# Side-chain replacements in a nanobody against an ADF-H domain-containing protein

The target was an ADF-H domain-containing protein from Dikarya.

Target sequence: MSSNLYTFSSVVLSNIKKFRFESIKSDSLQASIYKINKDSYEIEQEEIDDDDDIDSVELLVEELPDNQPRYIILSYPYKTNDNRLKTPLVLIYWIPPTTSQQYKMLYAGAVEIFRDKAGVNKLIKIEDEEEFESLDELIKD

Starting nanobody, numbered sequentially rather than by an antibody scheme: EVQLVESGGGVVQPGGSLRLSCVASRILYDDDIFAWYRQTPGNQRDWLATIEGDSETDYADSVKGRFTVSRDNAKNTVYLQMNSLRPEDTALYYCRDTDYDYWGQGTLVTVSS

A model of the two together, with the target as the first chain:
């Protein structure tokens, strides 16, 4: 019910679902990045260079703007203390410190709708690139 | 703290069939997504099949046509029916609750002539 204000095209919804199902097939890190069009309020998938699949946290951070938020659906491989490999799916809510008030409000308004459409239970807010170094702890928590 | 318990593994001859069960310690809903994997020592886990609800399924090419994933929400159980088994299907088989990323301990399937 939350929103005739924000829109998802059928293509974006299909791509989110496809990402979820493809992430199940591999133990590799995978990520997809989404943004909000500030004029139309449409949720859009971020375009990534043709040969740059995001397969590491370093590459993910390199794709993020330093002055605008993003939503990231992330399949994150890590090993438990008893050496079992897990690959949970999480939503990263990226809000860098130089984000304008307009963008903060724009993304705050859509984050719960996005989580619902992405079908992701765990949400992690990250405001500083250095917090990505702590992903293991944030995801286990 | 969801637990998944696989069962139904065993020794079977090539061409045989086995049905694996994965019992969850939680209520299963139609939008839950479960998957089956297998692993041999020294190798990465191989994805085999995914199920959402009772009819949205996907399979790895290596098992398509031979394996069928299904579920019974009343029993909190996901199944993997394995037909036309081959020696290369010998592995430890795991189920996964993808919504919470819980994994079972696995059930061993040995296909030997």
């Amino acid at each position: 019910m939350s929103s005739n204000l924000y829109t998802f095209s059928s293509v974006v919804l299909s791509n989110i679902k496809k990402f979820r199902f493809e992430s199940i097939k591999s133990d590799s890190l995978q990520a997809s990045i989404y943004k909000i069009n500030k004029d139309s309020y449409e949720i859009e998938q971020e375009e990534i260079d043709d040969d740059d699949d995001i397969d590491s946290v370093e590459l993910l951070v390199e794709e993020l703007p330093d002055n605008q938020p993003r939503y990231i659906i992330l399949s994150y491989p890590y090993k438990t203390n008893d050496n079992r490999l897990k690959t949970p799916l999480v939503l990263i809510y990226w809000i860098p410190p130089t984000t304008s008030q307009q963008y903060k409000m724009l993304y705050a308004g859509a984050v719960e709708i996005f989580r619902d459409k992405a079908g992701v239970n765990k949400l992690i807010k990250i405001e500083d690139e250095e917090e990505f170094e702590s992903l293991d702890e944030l995801i286990k928590d | 703290e969801v637990q998944l318990v696989e069962s139904g593994g065993g020794v079977v001859q090539p061409g045989g069939s086995l049905r694996l069960s994965c019992v969850a310690s939680r209520i299963l809903y139609d939008d839950d997504i479960f998957a089956w994997y297998r692993q041999t020592p020294g190798n990465q886990r191989d994805w085999l099949a995914t199920i959402e609800g009772d009819s949205e399924t996907d399979y790895a090419d290596s098992v398509k046509g031979r394996f069928t994933v299904s579920r019974d929400n009343a029993k909190n159980t996901v199944y993997l029916q394995m037909n036309s088994l081959r020696p290369e299907d010998t592995a430890l088989y795991y189920c996964r609750d993808t919504d919470y990323d819980y994994w079972g301990q696995g059930t061993l399937v040995t296909v030997s002539s």

All structures and changes in binding described here were computed, not measured.

## The binder loops against the target's Lys17–Lys25 helix

For the first binder mutant, Ile33Pro/Glu56Gly/Thr98Ile/Tyr102Leu, the predicted outcome was a large loss of affinity. Originally, Ile33 and Thr98 lay against target Phe21 and Ile24, Glu56 formed a salt bridge with target Lys17, and Tyr102 grazed target Lys86. The mutant could not be placed reliably, and no single replacement could be blamed.

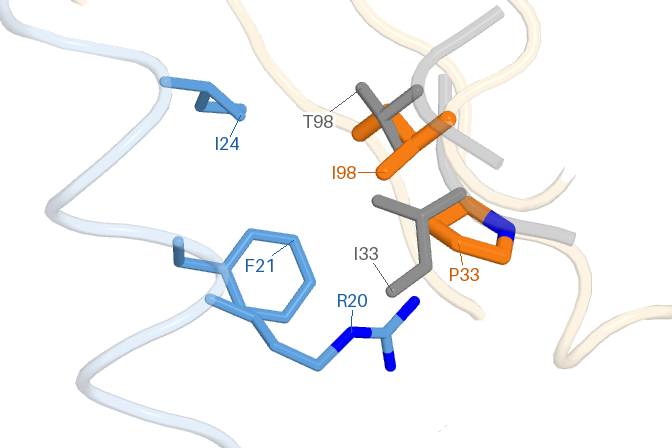
Thr98Ile and Ile33Pro near target Arg20, Phe21 and Ile24, with old side chains gray, new ones orange and target residues blue. The close-ups each come from a single predicted structure, whose polar contacts are dashed; a bond that most other predictions lack is treated as absent in the text.

Per the model, Glu56Leu greatly impaired recognition of the target. Leucine could not keep the CDR2 salt bridge to target Lys17, but without a dependable structure it was unclear whether the missing charge or the added hydrophobic bulk mattered.

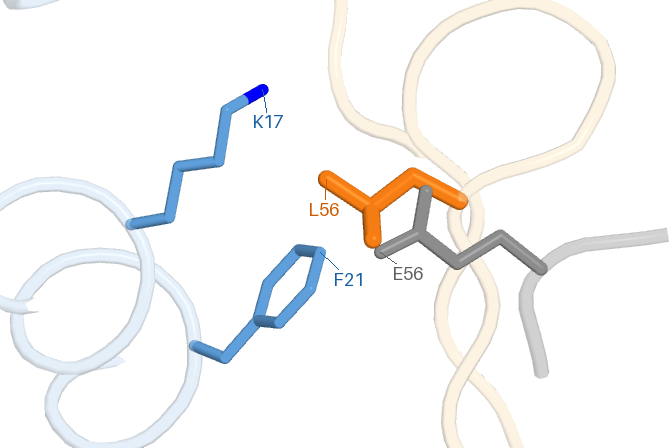
Glu56Leu beside target Lys17 and Phe21.

Asp31Asn/Ser55Asp/Glu56Asp/Asp58Glu seemed to leave predicted affinity about where it was. Binder positions 31 and 55 made no lasting contact before or after. The exchanged acids kept their salt bridges to target Lys17 and Lys25, suggesting some tolerance of side-chain length, although Glu58 approached the like-charged target Glu22.

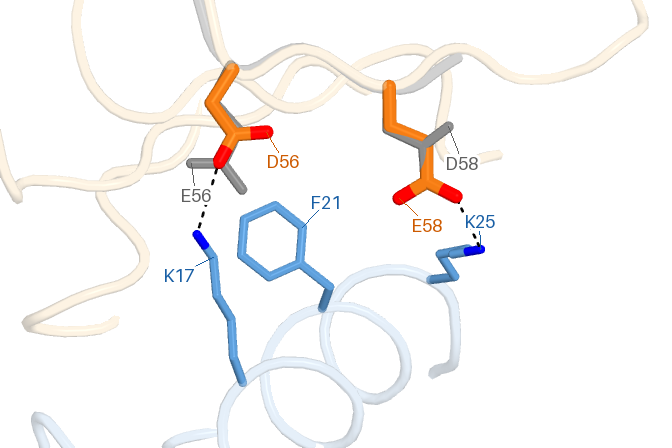
Asp58Glu and Glu56Asp with target Lys17, Phe21 and Lys25.

The sequence containing Asp58Ser was predicted to bind far more loosely, and yielded no credible complex. A short, neutral serine could not replace the salt bridge to target Lys25. Since glutamate had been tolerated, negative charge was probably what this position needed.

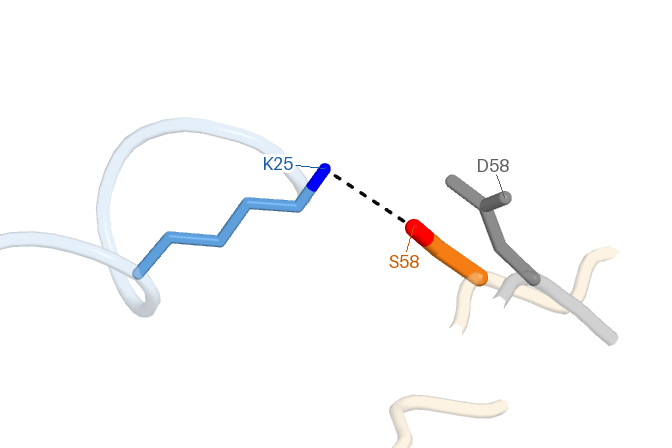
Asp58Ser opposite target Lys25.

For Thr98Ile, in CDR3, the computed outcome was a loss of affinity. Both side chains rested on target Ile24, but binder Asp101 no longer packed against target Thr87. Extra hydrophobic bulk apparently offered no advantage here, though the contacts did not clearly explain the loss.

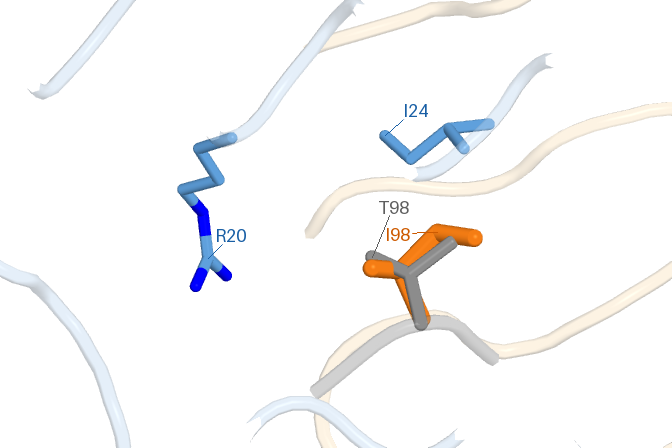
Thr98Ile next to target Arg20 and Ile24.

According to the model, Glu56Ala probably left recognition intact. Alanine gave up the salt bridge to target Lys17 and made no steady contact in its place. The bridge therefore appeared dispensable, implying that the earlier penalty arose from leucine itself.

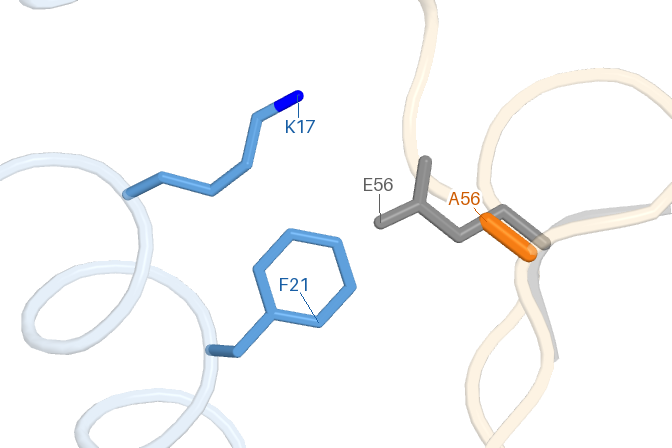
Glu56Ala near target Lys17 and Phe21.

Ala35Phe/Thr50Tyr/Arg96His/Thr98Val appeared to leave computed affinity much lower. Ala35 had only brushed target Ile24, Thr50 and Thr98 had packed against target Phe21 and Ile24, and Arg96 had hydrogen-bonded to target Thr87. The new rings may have crowded the helix, or histidine may have fallen short of Thr87, but no trustworthy structure emerged. The starting sequence remained the best design so far.

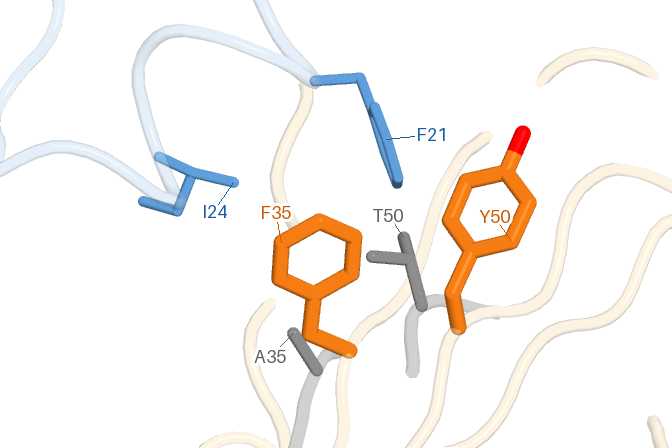
Thr50Tyr and Ala35Phe with target Phe21 and Ile24.

## CDR3 against the target's Lys86–Leu89 and Gly119–Asn121 segments

The mutant carrying Glu56Asp/Asp58Glu/Asp99Arg/Asp101Gly was modelled as binding more loosely. The CDR2 acids kept their lysine partners. Asp99 had formed a salt bridge with target Arg20 and a backbone hydrogen bond to target Asn121, whereas arginine merely skimmed that region. Asp101 had lain along target Lys86, Thr87 and Pro88, whereas glycine made only a backbone hydrogen bond with Thr87. Binder Arg45 also lost target Asp27 and Leu85, and new CDR1 contacts with the helix apparently did not compensate.

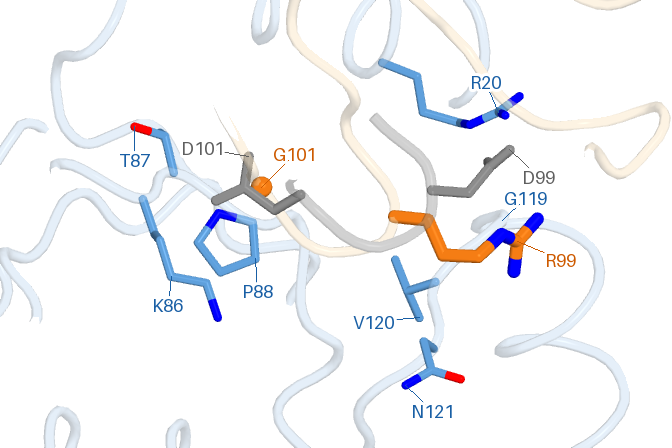
Asp101Gly and Asp99Arg among target Arg20, Lys86 to Pro88 and Gly119 to Asn121.

The prediction for Glu56Gln/Asp58Pro/Asp99Glu/Asp101Trp was a large loss of affinity, with no well-defined binding mode. The acids facing target Lys17 and Lys25 were gone, the acid facing target Arg20 was longer, and a bulky ring replaced the aspartate beside target Lys86. Losing Asp58 might have sufficed, given the serine result, but the effects were inseparable.

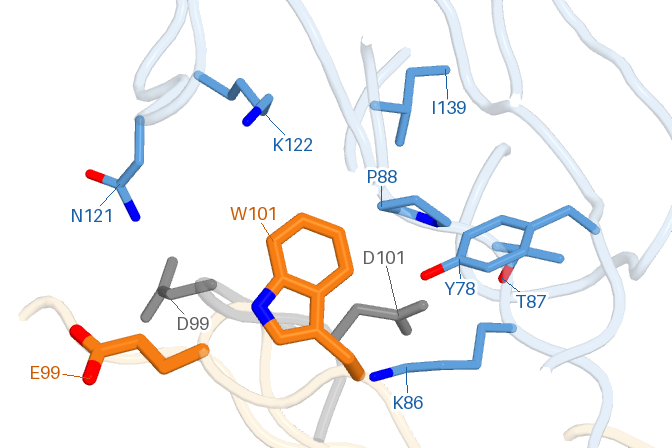
Asp101Trp and Asp99Glu, laid onto the earlier design's pose, near target Tyr78, Lys86, Thr87, Pro88 and Asn121.

In the model, Asp101Ile alone severely impaired recognition, and its position on the target was uncertain. Aspartate had hydrogen-bonded to target Lys86 through its backbone and to the backbone of target Thr87 through its side chain. A branched hydrocarbon could not make the latter bond and probably fitted this polar site poorly.

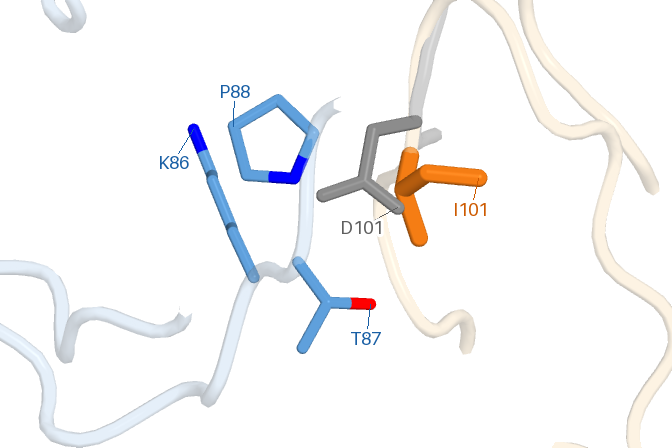
Asp101Ile beside target Lys86, Thr87 and Pro88.

Asp99Phe seemed to leave predicted affinity higher. The salt bridge to target Arg20 and the backbone hydrogen bond to target Asn121 disappeared, and the ring instead lay against target Gly119, Val120 and Asn121. Covering this loop plausibly repaid more than an ion pair competing with water. Binder Asp101 again lost its packing against target Thr87, so that contact alone was unlikely to explain the Thr98Ile result. This mutant became the best design so far, and Phe99 was carried forward.

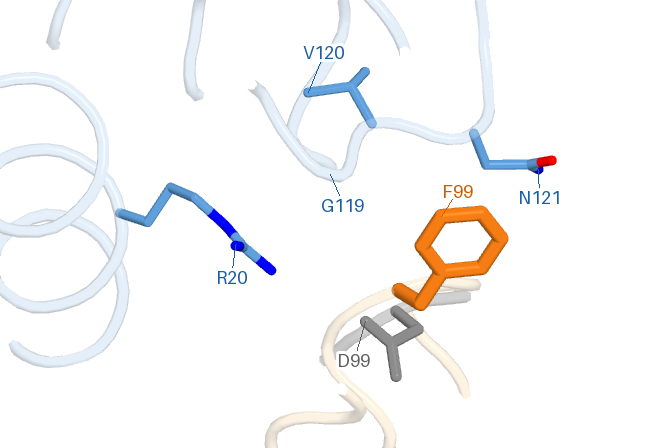
Asp99Phe with target Arg20, Gly119, Val120 and Asn121.

With Asp101Pro added, the sequence was expected to bind far more loosely, and no reliable complex was obtained. Proline lacked both the backbone amide hydrogen and the carboxylate, so it probably could not reproduce the hydrogen bonds to target Lys86 and Thr87. Asp101 was retained.

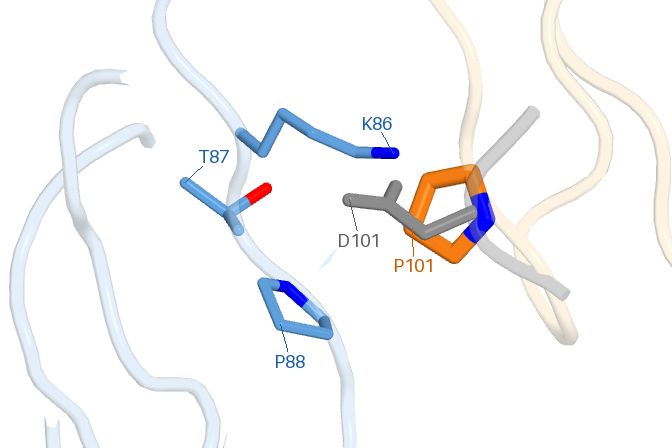
Asp101Pro, laid onto the earlier design's pose, beside target Lys86, Thr87 and Pro88.

## The binder loops around target Arg20

For Asp31Asn/Glu52Leu/Glu56Asp/Thr98Gln, the predicted outcome was a gain of affinity. Where Asp31 had lacked a steady partner, Asn31 hydrogen-bonded to target Arg20 and the backbones of target Asp116 and Lys117. Leu52 exchanged a salt bridge with target Lys17 for packing against it and stayed on target Phe21, while Asp56 maintained its own bridge to that lysine. Gln98 kept threonine's contact with target Ile24, reached target Leu89, and hydrogen-bonded to target Ser23 and the Arg20 backbone.

Binder Ile33, Ala35 and Trp47 also closed around target Ile24, although binder Gly104 lost its hydrogen bond to target Arg84. Asn31 had made no steady contact in an earlier mutant, so its role probably depended on context, and no replacement could be credited alone. All four joined Phe99 in the best design so far.

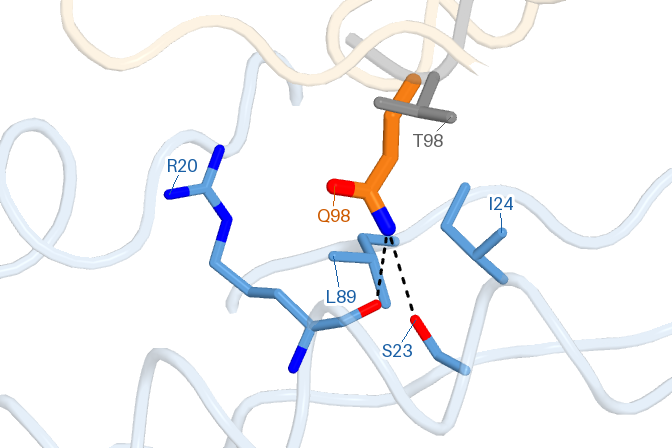
Thr98Gln among target Arg20, Ser23, Ile24 and Leu89.

Per the model, Leu52Glu/Asp56Leu/Thr57Ile/Gln98Asn probably impaired recognition. Glu52 regained its salt bridge to target Lys17, Leu56 only packed against that lysine, and Ile57 lost threonine's glancing contact with target Phe21. Asn98 still touched target Arg20 and Ile24 but no longer Ser23 or Leu89, perhaps because its amide had less reach. Binder Asn31 also lost its bonds to target Arg20 and Asp116. None of these replacements was kept.

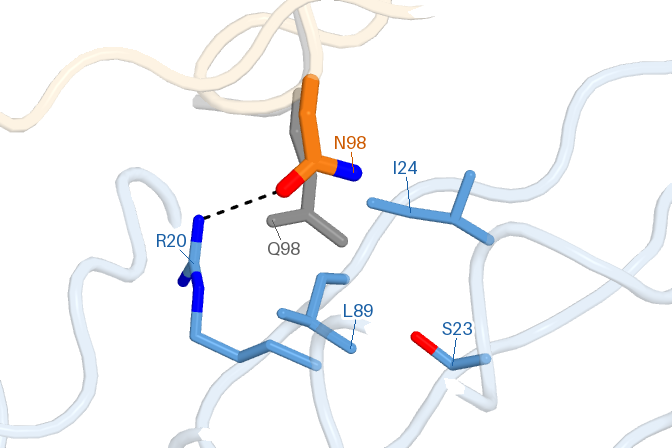
Gln98Asn among target Arg20, Ser23, Ile24 and Leu89.

Asn31Tyr/Ile33Thr/Asp58Glu/Asp101Ser appeared to leave modelled affinity much lower. Tyr31 kept the backbone bond to target Arg20 but traded asparagine's side-chain hydrogen bonds for contact with target Gly119. Thr33 hydrogen-bonded to Arg20 instead of packing across target Arg20, Phe21 and Ile24. Glu58 held target Lys25 but again neared target Glu22, and Ser101 kept the bond to target Thr87 while losing that to Lys86. Binder Arg45 again parted from target Asp27 and Leu85. Together, these losses presumably outweighed new contacts from binder Thr50, Leu52 and Gln98.

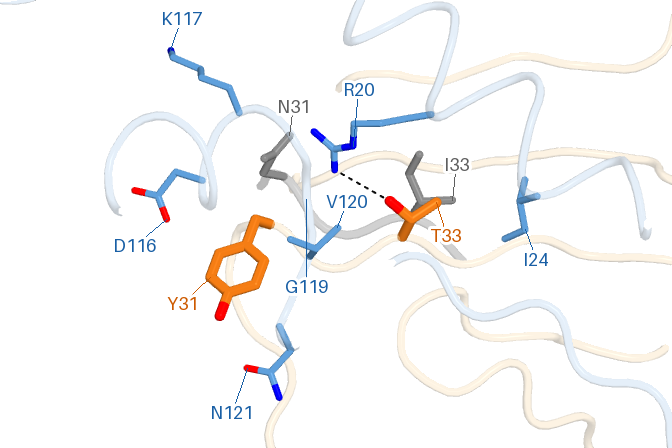
Asn31Tyr and Ile33Thr near target Arg20, Ile24, Asp116, Lys117 and Gly119.

## The interface as a whole

The best design overall carried Asp31Asn/Glu52Leu/Glu56Asp/Thr98Gln/Asp99Phe. It was predicted to bind far better than the starting nanobody, through a confidently modelled interface.

Final sequence: EVQLVESGGGVVQPGGSLRLSCVASRILYDNDIFAWYRQTPGNQRDWLATILGDSDTDYADSVKGRFTVSRDNAKNTVYLQMNSLRPEDTALYYCRDQFYDYWGQGTLVTVSS

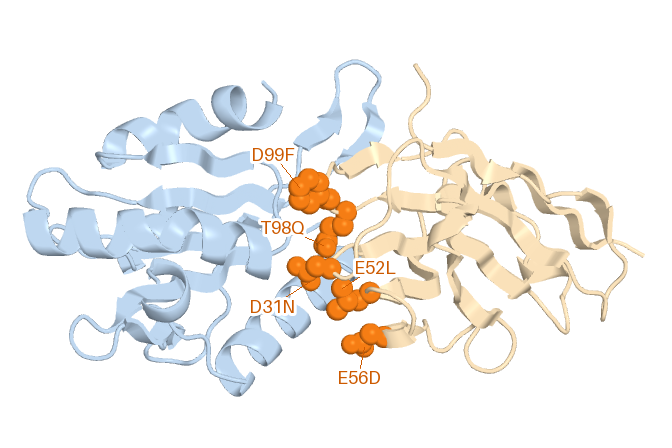
The final complex, with the target pale blue, the binder pale orange and side chains that differ from the start as orange spheres.

Along the target helix, the predictions favored close packing around Phe21 and Ile24, supplied by binder Ile33, Ala35, Trp47, Thr50 and Leu52, with an acid at binder position 58 facing target Lys25. Binder position 56 accepted either acid or alanine. The amides Asn31 and Gln98, favored as part of a group, added hydrogen bonds around target Arg20.

In CDR3, the predictions favored phenylalanine at position 99 against the target's Gly119–Asn121 loop, the only gain traced to a single replacement, and aspartate at 101 against target Lys86–Pro88. Every improved design also retained binder Arg96 against target Thr87 and framework Arg45 against target Asp27 and Leu85.

The replacements disfavored individually were leucine at binder position 56, serine at 58, isoleucine at 98, and isoleucine or proline at 101. Aromatic rings at 31, 35 and 50, proline or threonine at 33, asparagine at 98 and arginine at 99 appeared only in unfavorable combinations, so the case for avoiding them was less certain.